Mutations in a minibinder against an Acidobacteriota acyl-CoA thioesterase

The target was the acyl-CoA thioesterase from Acidobacteriota bacterium: MTARFRFRHEETVRFRDLDALGHVNNAVYLTYFESARIAYWLHTTKRTGLGALDMILARAEIDFRSPLAYGESVEVSVGATSLGRSSFVLEADMHERATARLVAESKKVLVHYDFAAGRSAPLPDALRALILEQDPEVA

The starting binder was: HSEEDLENTRVSIIVDDVYGKSLVFVIVRDDEGVIEMEAELPGVVETAEQFGDKALEVVKRLLKTLDPRQRRRVLAALRRFLGGRVASLQ

Predicted starting complex, target first:
């Protein structure tokens, strides 16, 4: 038991993930984190209408710790670490599967947004409940 | 620099989207210390590619303001984590 978060998502470095010189393209790290975030969101909202809520990305941080190489696989663990009135924070850790080496970390702030009003809106109570069900430690 | 320096090197990219603009930080930390580059750029981030593009734009704007040793440290760190995109900076 070494991952901070319960939700897990796997990716493997593929040939198409390399640049013309055979190095792992750093957009690929970002893509892996984005895929994990989307998978987390679909899992957490389960087929409720809450998966369709308008959420905007207010802040994104990524820390690169060690590079990936062709043929390596990663596991991205994702979890909510903070709940605000209109926002929540998702954190993710990317570990290489064979060695458990920390490859990268991310932190993203997501805000429920009312585009008609041009302002943030409170997280619905039902959504808070789903996030707390998935990541009870955030409470 | 040596393999020891590269093993202790970390890169952080932070994008803070505020009212149709992004405040972007690129931070390189190694054994010689911390180099922080920041700029406000138009637009917000919607994709992973845009996130990377904003980081490179900040570096492109600020690289010439760094002394030669700092420039080498930044380029070495970014090559390790941003790969081929770094070639476009020089």
């Amino acid at each position: 038991m070494t991952a901070r978060f319960r939700f897990r998502h796997e990716e493997t470095v593929r040939f198409r993930d390399l640049d013309a010189l055979g190095h792992v393209n750093n957009a690929v790290y970002l893509t892996y984190f984005e895929s994990a975030r989307i998978a987390y969101w679909l899992h957490t909202t389960k087929r409720t209408g809450l998966g369709a809520l308008d959420m905007i990305l207010a802040r994104a941080e990524i820390d690169f710790r060690s590079p990936l190489a062709y043929g390596e696989s990663v596991e991205v663990s994702v979890g909510a670490t903070s709940l605000g009135r209109s926002s929540f924070v998702l954190e993710a850790d990317m570990h290489e599967r064979a060695t458990a080496r920390l490859v990268a970390e991310s932190k993203k702030v997501l805000v429920h947004y009312d585009f008609a009003a041009g302002r943030s809106a409170p997280l619905p109570d039902a959504l808070r409940a789903l996030i707390l069900e998935q990541d009870p430690e955030v409470a | 620099h040596s393999e020891e320096d590269l093993e202790n090197t970390r890169v952080s990219i932070i994008v803070d989207d505020v009212y149709g603009k992004s405040l972007v930080f690129v931070i390189v930390r190694d054994d010689e210390g911390v180099i922080e580059m920041e700029a406000e750029l138009p637009g917000v981030v919607e994709t992973a590619e845009q996130f990377g593009d904003k980081a490179l734009e900040v570096v492109k704007r600020l690289l010439k303001t760094l002394d030669p040793r700092q420039r080498r440290r930044v380029l070495a760190a970014l090559r390790r984590f941003l790969g081929g995109r770094v070639a476009s900076l020089q």

All structures and binding changes here were computed from a model, and none was measured.

1. The first mutant carried S12K, in the binder's first strand, where serine hydrogen-bonded to target D63. The predicted verdict was a gain, and it became the current lead. K12 lay against D63 and formed a salt bridge with target E61, so a long, positive side chain probably suited this acidic stretch.

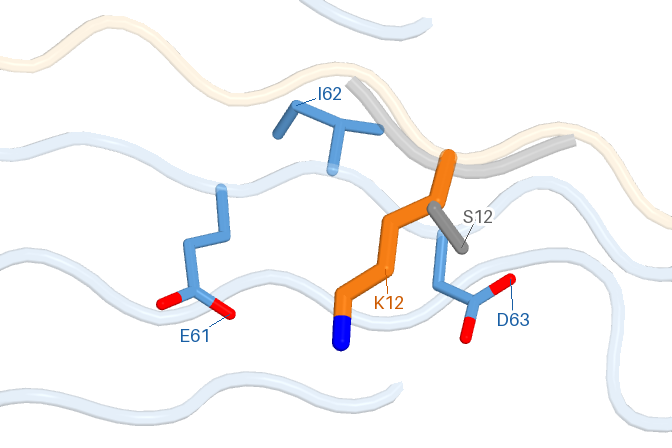
S12K beside target E61, I62 and D63, with the old side chain gray, the new one orange and the target's residues blue. Here and below, any dashes link polar atoms that lie close in one sampled model; the discussion ignores those that don't recur across predictions.

2. V15F and R85K came together. V15 paired backbone to backbone with target A60, while R85, in the third helix, only grazed target D19 and N25 to A27. In the current lead, the pair seemed highly unfavorable to predicted binding. The model found no reliable bound arrangement. Phenylalanine may have crowded the paired strands, but neither mutation was tested alone.

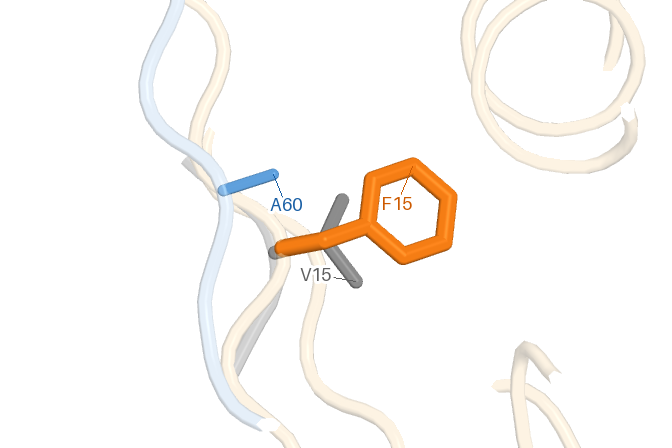
V15F beside target A60.

3. The binder was changed by I14M and F81L. I14 rested on target E61, and F81, in the second helix, covered target F64, R65, S66 and P67. Severe impairment of modelled binding followed, with no dependable placement on the target. Leucine may have been too small to replace the ring, although I14M could have contributed.

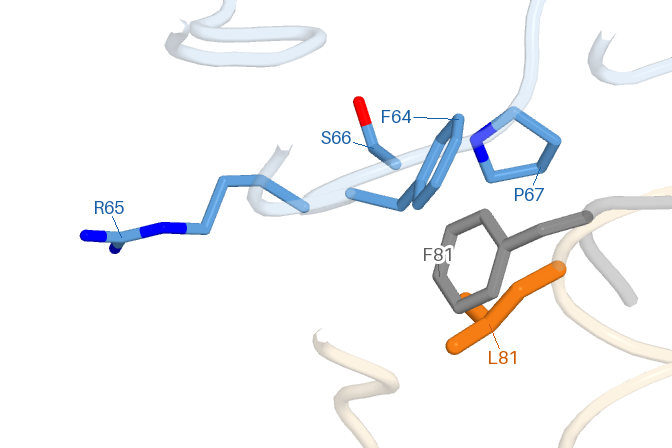
F81L laid onto the earlier design's pose, with target F64 to P67.

4. D16P replaced a strand residue that lay against target R59 and formed a salt bridge with it. This mutant was predicted to be a far weaker binder than the current lead, and no convincing complex emerged. Proline removed the charge and, with its constrained backbone, probably distorted the strand too.

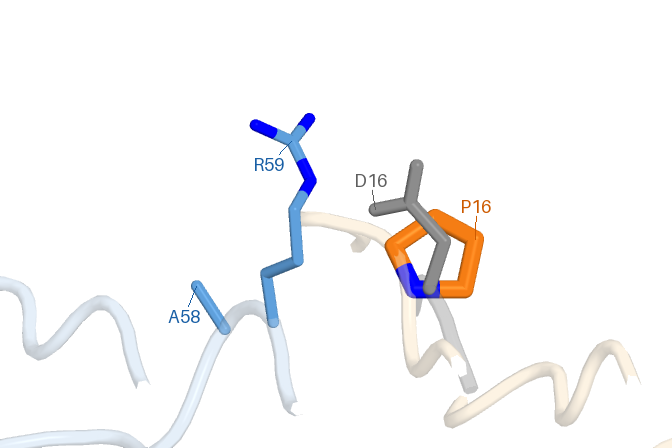
D16P beside target A58 and R59.

5. K12M and F81L altered the lysine bridging to target E61 and the ring covering target F64 to P67. The predicted grip loosened sharply, leaving the binding geometry uncertain. Both mutants containing F81L had now fared badly, which cast suspicion on it, but methionine also gave up the charge at position 12.

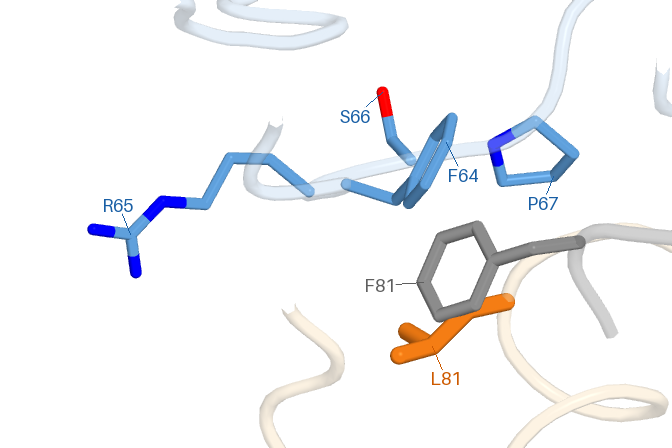
F81L with target F64, R65, S66 and P67.

6. F81R alone put arginine in place of the ring that sat on target F64 to P67. In the model, this binder greatly underperformed the current lead and could not be placed with confidence. Here position 81 was isolated, and the likely explanation was that a flexible, charged side chain replaced aromatic packing poorly.

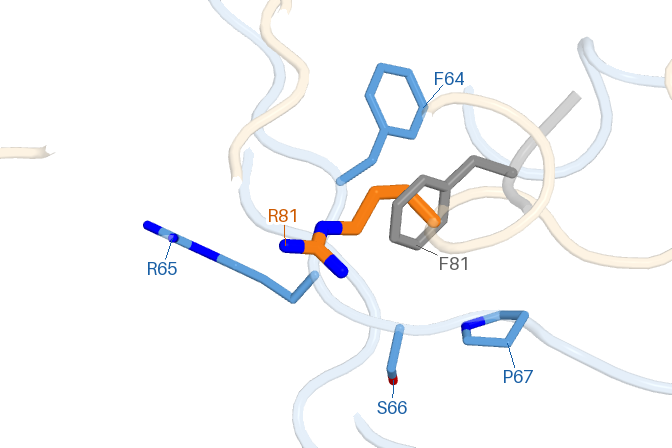
F81R with target F64, R65, S66 and P67.

7. D17N changed a strand residue whose backbone paired with target A58. The computed verdict was a large gain, making this the current lead. N17 kept the pairing and added a hydrogen bond to the backbone of target L57. Unlike aspartate, asparagine can donate a side-chain hydrogen bond to a carbonyl, which plausibly explained the gain.

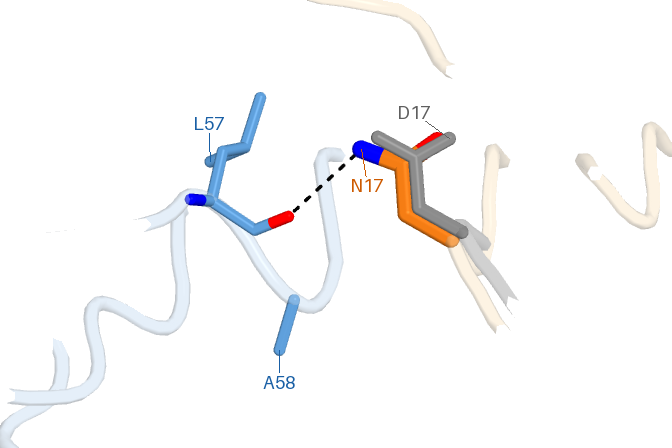
D17N beside target L57 and A58.

8. Y19D and G52L were combined. Binder Y19, in a loop, had no consistent target contact, and G52, in the first helix, just brushed target L30. Together they appeared favorable to predicted binding, and both entered the current lead. Binder D19 still made no lasting contact, whereas L52 nestled against target A27 and L30, and binder L82 now reached target F64. Added hydrophobic packing was the likelier cause, though the mutations were never separated.

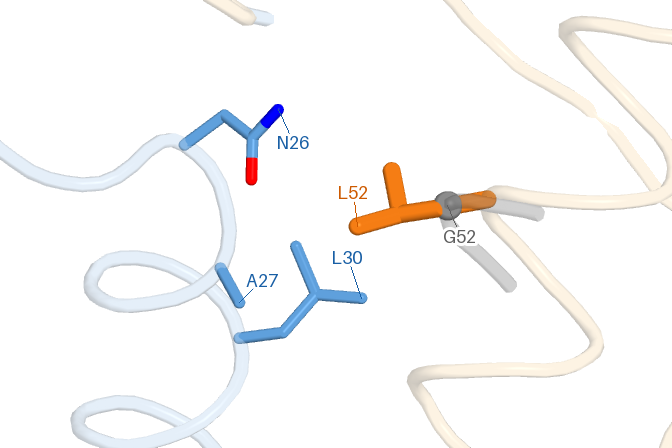
G52L with target N26, A27 and L30.

9. F81R was applied to this updated lead, where F81 still covered target F64 to P67. The result was impaired binding in the model. This time a complex held together: R81 touched target F64 and made hydrogen bonds involving backbone atoms with target N26 and R65. Its packing no longer extended to P67, and binder R80 lost that residue too. The polar contacts apparently could not repay the lost packing.

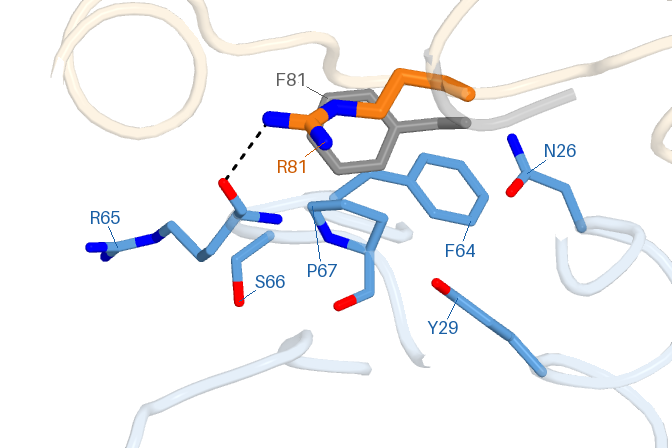
F81R with target N26, Y29 and F64 to P67.

10. F51D replaced a first-helix ring that sat against target L30, A60 and I62. The mutant was computed to bind much more weakly than the current lead. D51 only skimmed target L57 and A60. Binder D16 and A48 lost their packing on target R59 and L30, respectively, and binder L82 lost its hydrogen bond to target N26. A short carboxylate was presumably a poor filler for this hydrophobic patch.

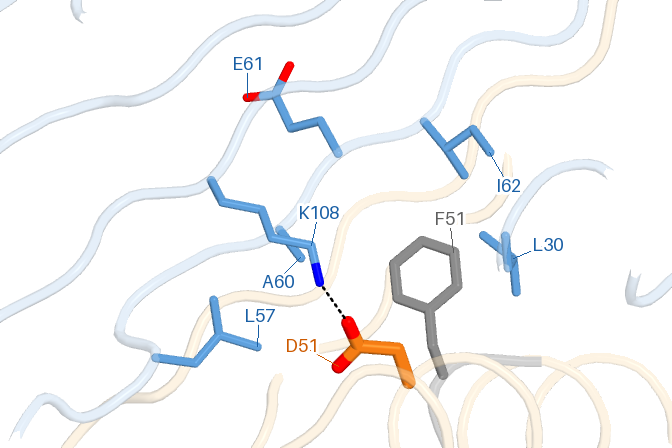
F51D with target L30, L57, A60 and I62.

11. I14L and D16L changed the strand residues that leaned on target E61 and bridged to target R59, respectively. The modelled grip loosened. L14 touched both R59 and E61, and L16 stayed against R59, but the salt bridge was gone. That loss was a plausible cause, as was giving up isoleucine's preference for strands.

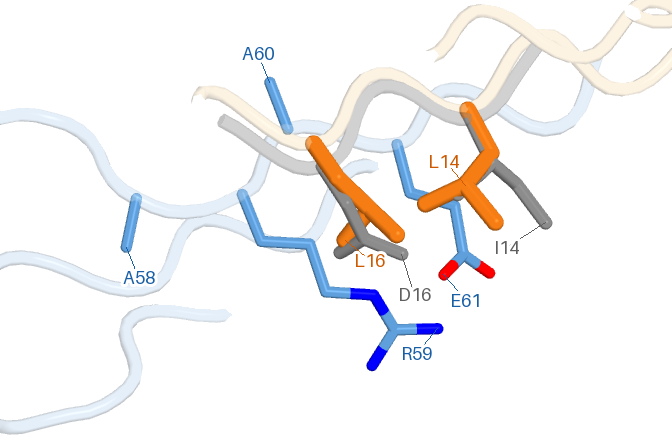
I14L and D16L beside target A58 to E61.

12. F81R was paired with R85E. In the current lead, F81 covered target F64 to P67 and R85 rested on target N26. This binder fell far short of the lead in predicted binding. R81 retained only F64, E85 scarcely reached target N25 and N26, and binder R80 left target P67, although binder K12 gained packing on target E61. The drop exceeded that of F81R alone in the same lead, suggesting an added cost from glutamate.

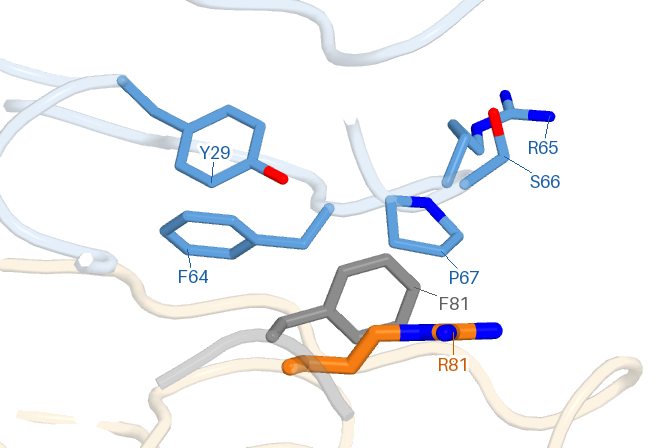
F81R with target Y29 and F64 to P67.

13. R85H replaced the arginine resting on target N26. The predicted verdict was neutral, so the current lead stayed. H85 remained against N26 and hydrogen-bonded to it, which suggested that arginine's length and full positive charge were dispensable when this contact survived.

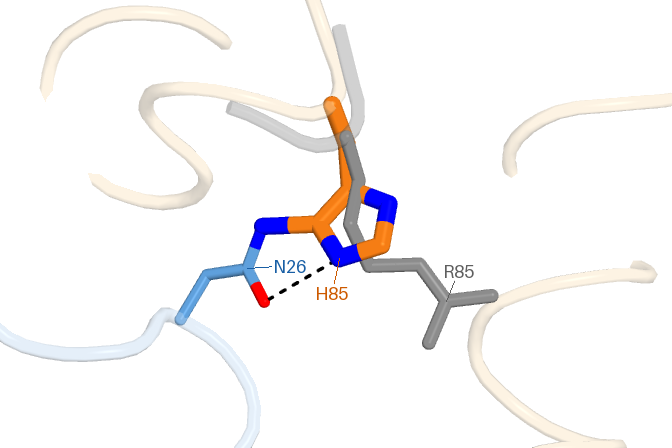
R85H beside target N26.

14. N17W changed the residue that hydrogen-bonded to the backbones of target L57 and A58. Placed in the current lead, it seemed unfavorable to computed binding. W17 kept the pairing with A58 and lay against it, and binder K12 gained packing on target E61, but the L57 bond disappeared. As with aspartate here, lacking that bond probably mattered, and extra bulk did not compensate.

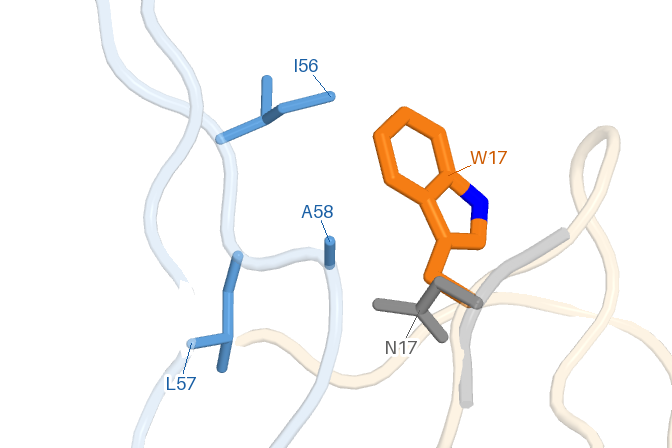
N17W with target I56, L57 and A58.

15. The binder received A48V and L82Y. A48, in the first helix, touched target L30. L82, in the second, lay against target N26 and F64, with a backbone hydrogen bond to N26. Predicted binding was impaired. V48 reached target A27 as well as L30, but Y82 made only glancing contact with N26, and binder R85 lost its packing there. Tyrosine may have fitted poorly, though A48V could not be cleared.

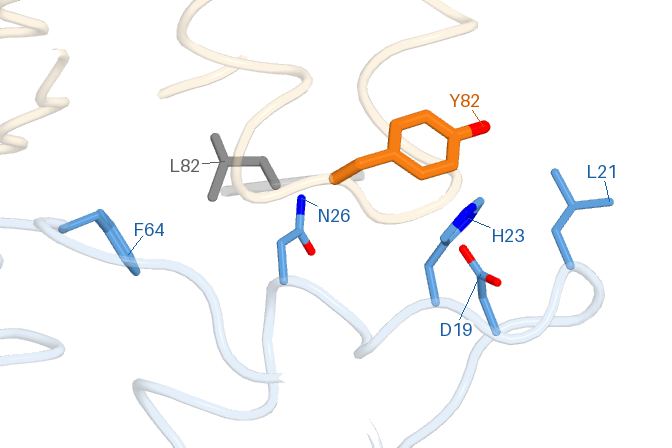
L82Y with target D19, L21, H23, N26 and F64.

16. L82F alone replaced the same leucine against target N26 and F64. The mutant was predicted to bind about as well as the current lead, which was retained. F82 kept the packing without the backbone hydrogen bond, and binder L52 gained contact with target N26. There was apparently room for a ring, so aromatic bulk alone was unlikely to explain the previous result.

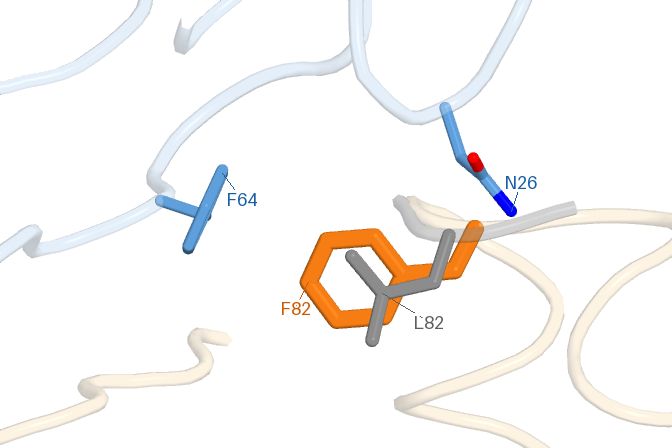
L82F beside target N26 and F64.

17. R10W and V15K both fell in the first strand. R10 formed a salt bridge with target D63 while lying against the like-charged target R65, and V15 paired with target A60. The predicted grip loosened drastically, and no trustworthy complex remained to inspect. Losing the salt bridge or placing a charge near the hydrophobic patch around A60 could each have been responsible.

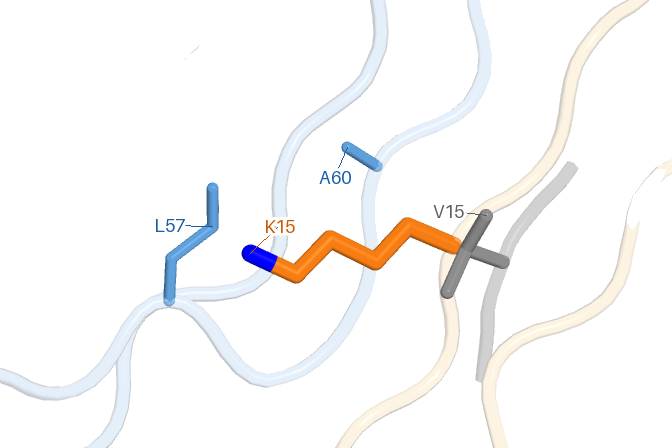
V15K beside target L57 and A60.

The best design overall was mutant 8, which carried S12K, D17N, Y19D and G52L and was predicted to bind far better than the start: HSEEDLENTRVKIIVDNVDGKSLVFVIVRDDEGVIEMEAELPGVVETAEQFLDKALEVVKRLLKTLDPRQRRRVLAALRRFLGGRVASLQ

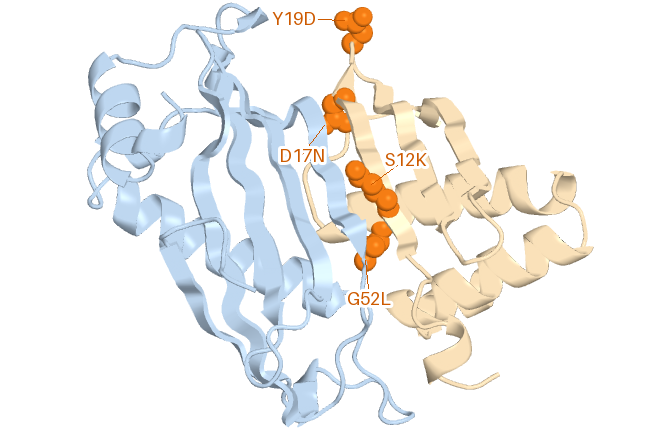
The final complex, with the target pale blue, the binder pale orange and the side chains that differ from the start as orange spheres.

The predictions favored a binder strand whose V11, I13, V15 and N17 paired with the backbones of target F64, I62, A60 and A58. Along it, the preferred side chains complemented the target's charges, with R10 at target D63, K12 at target E61 and D16 at target R59. Asparagine was the best residue tried at position 17, probably for its bond to target L57.

From the binder's helices, the model favored hydrophobic packing: F51 on target L30, A60 and I62, F81 across target F64 to P67, and probably L52 on target A27 and L30. Near target N26, it accepted leucine or phenylalanine at binder position 82 and arginine or histidine at 85.

The clearest things to avoid in the binder, by these predictions, were proline at 16, tryptophan at 17, aspartate at 51 and arginine at 81. Large residues at 15, leucine at 16 or 81, tyrosine at 82 and glutamate at 85 also looked risky, although each was seen only alongside another mutation.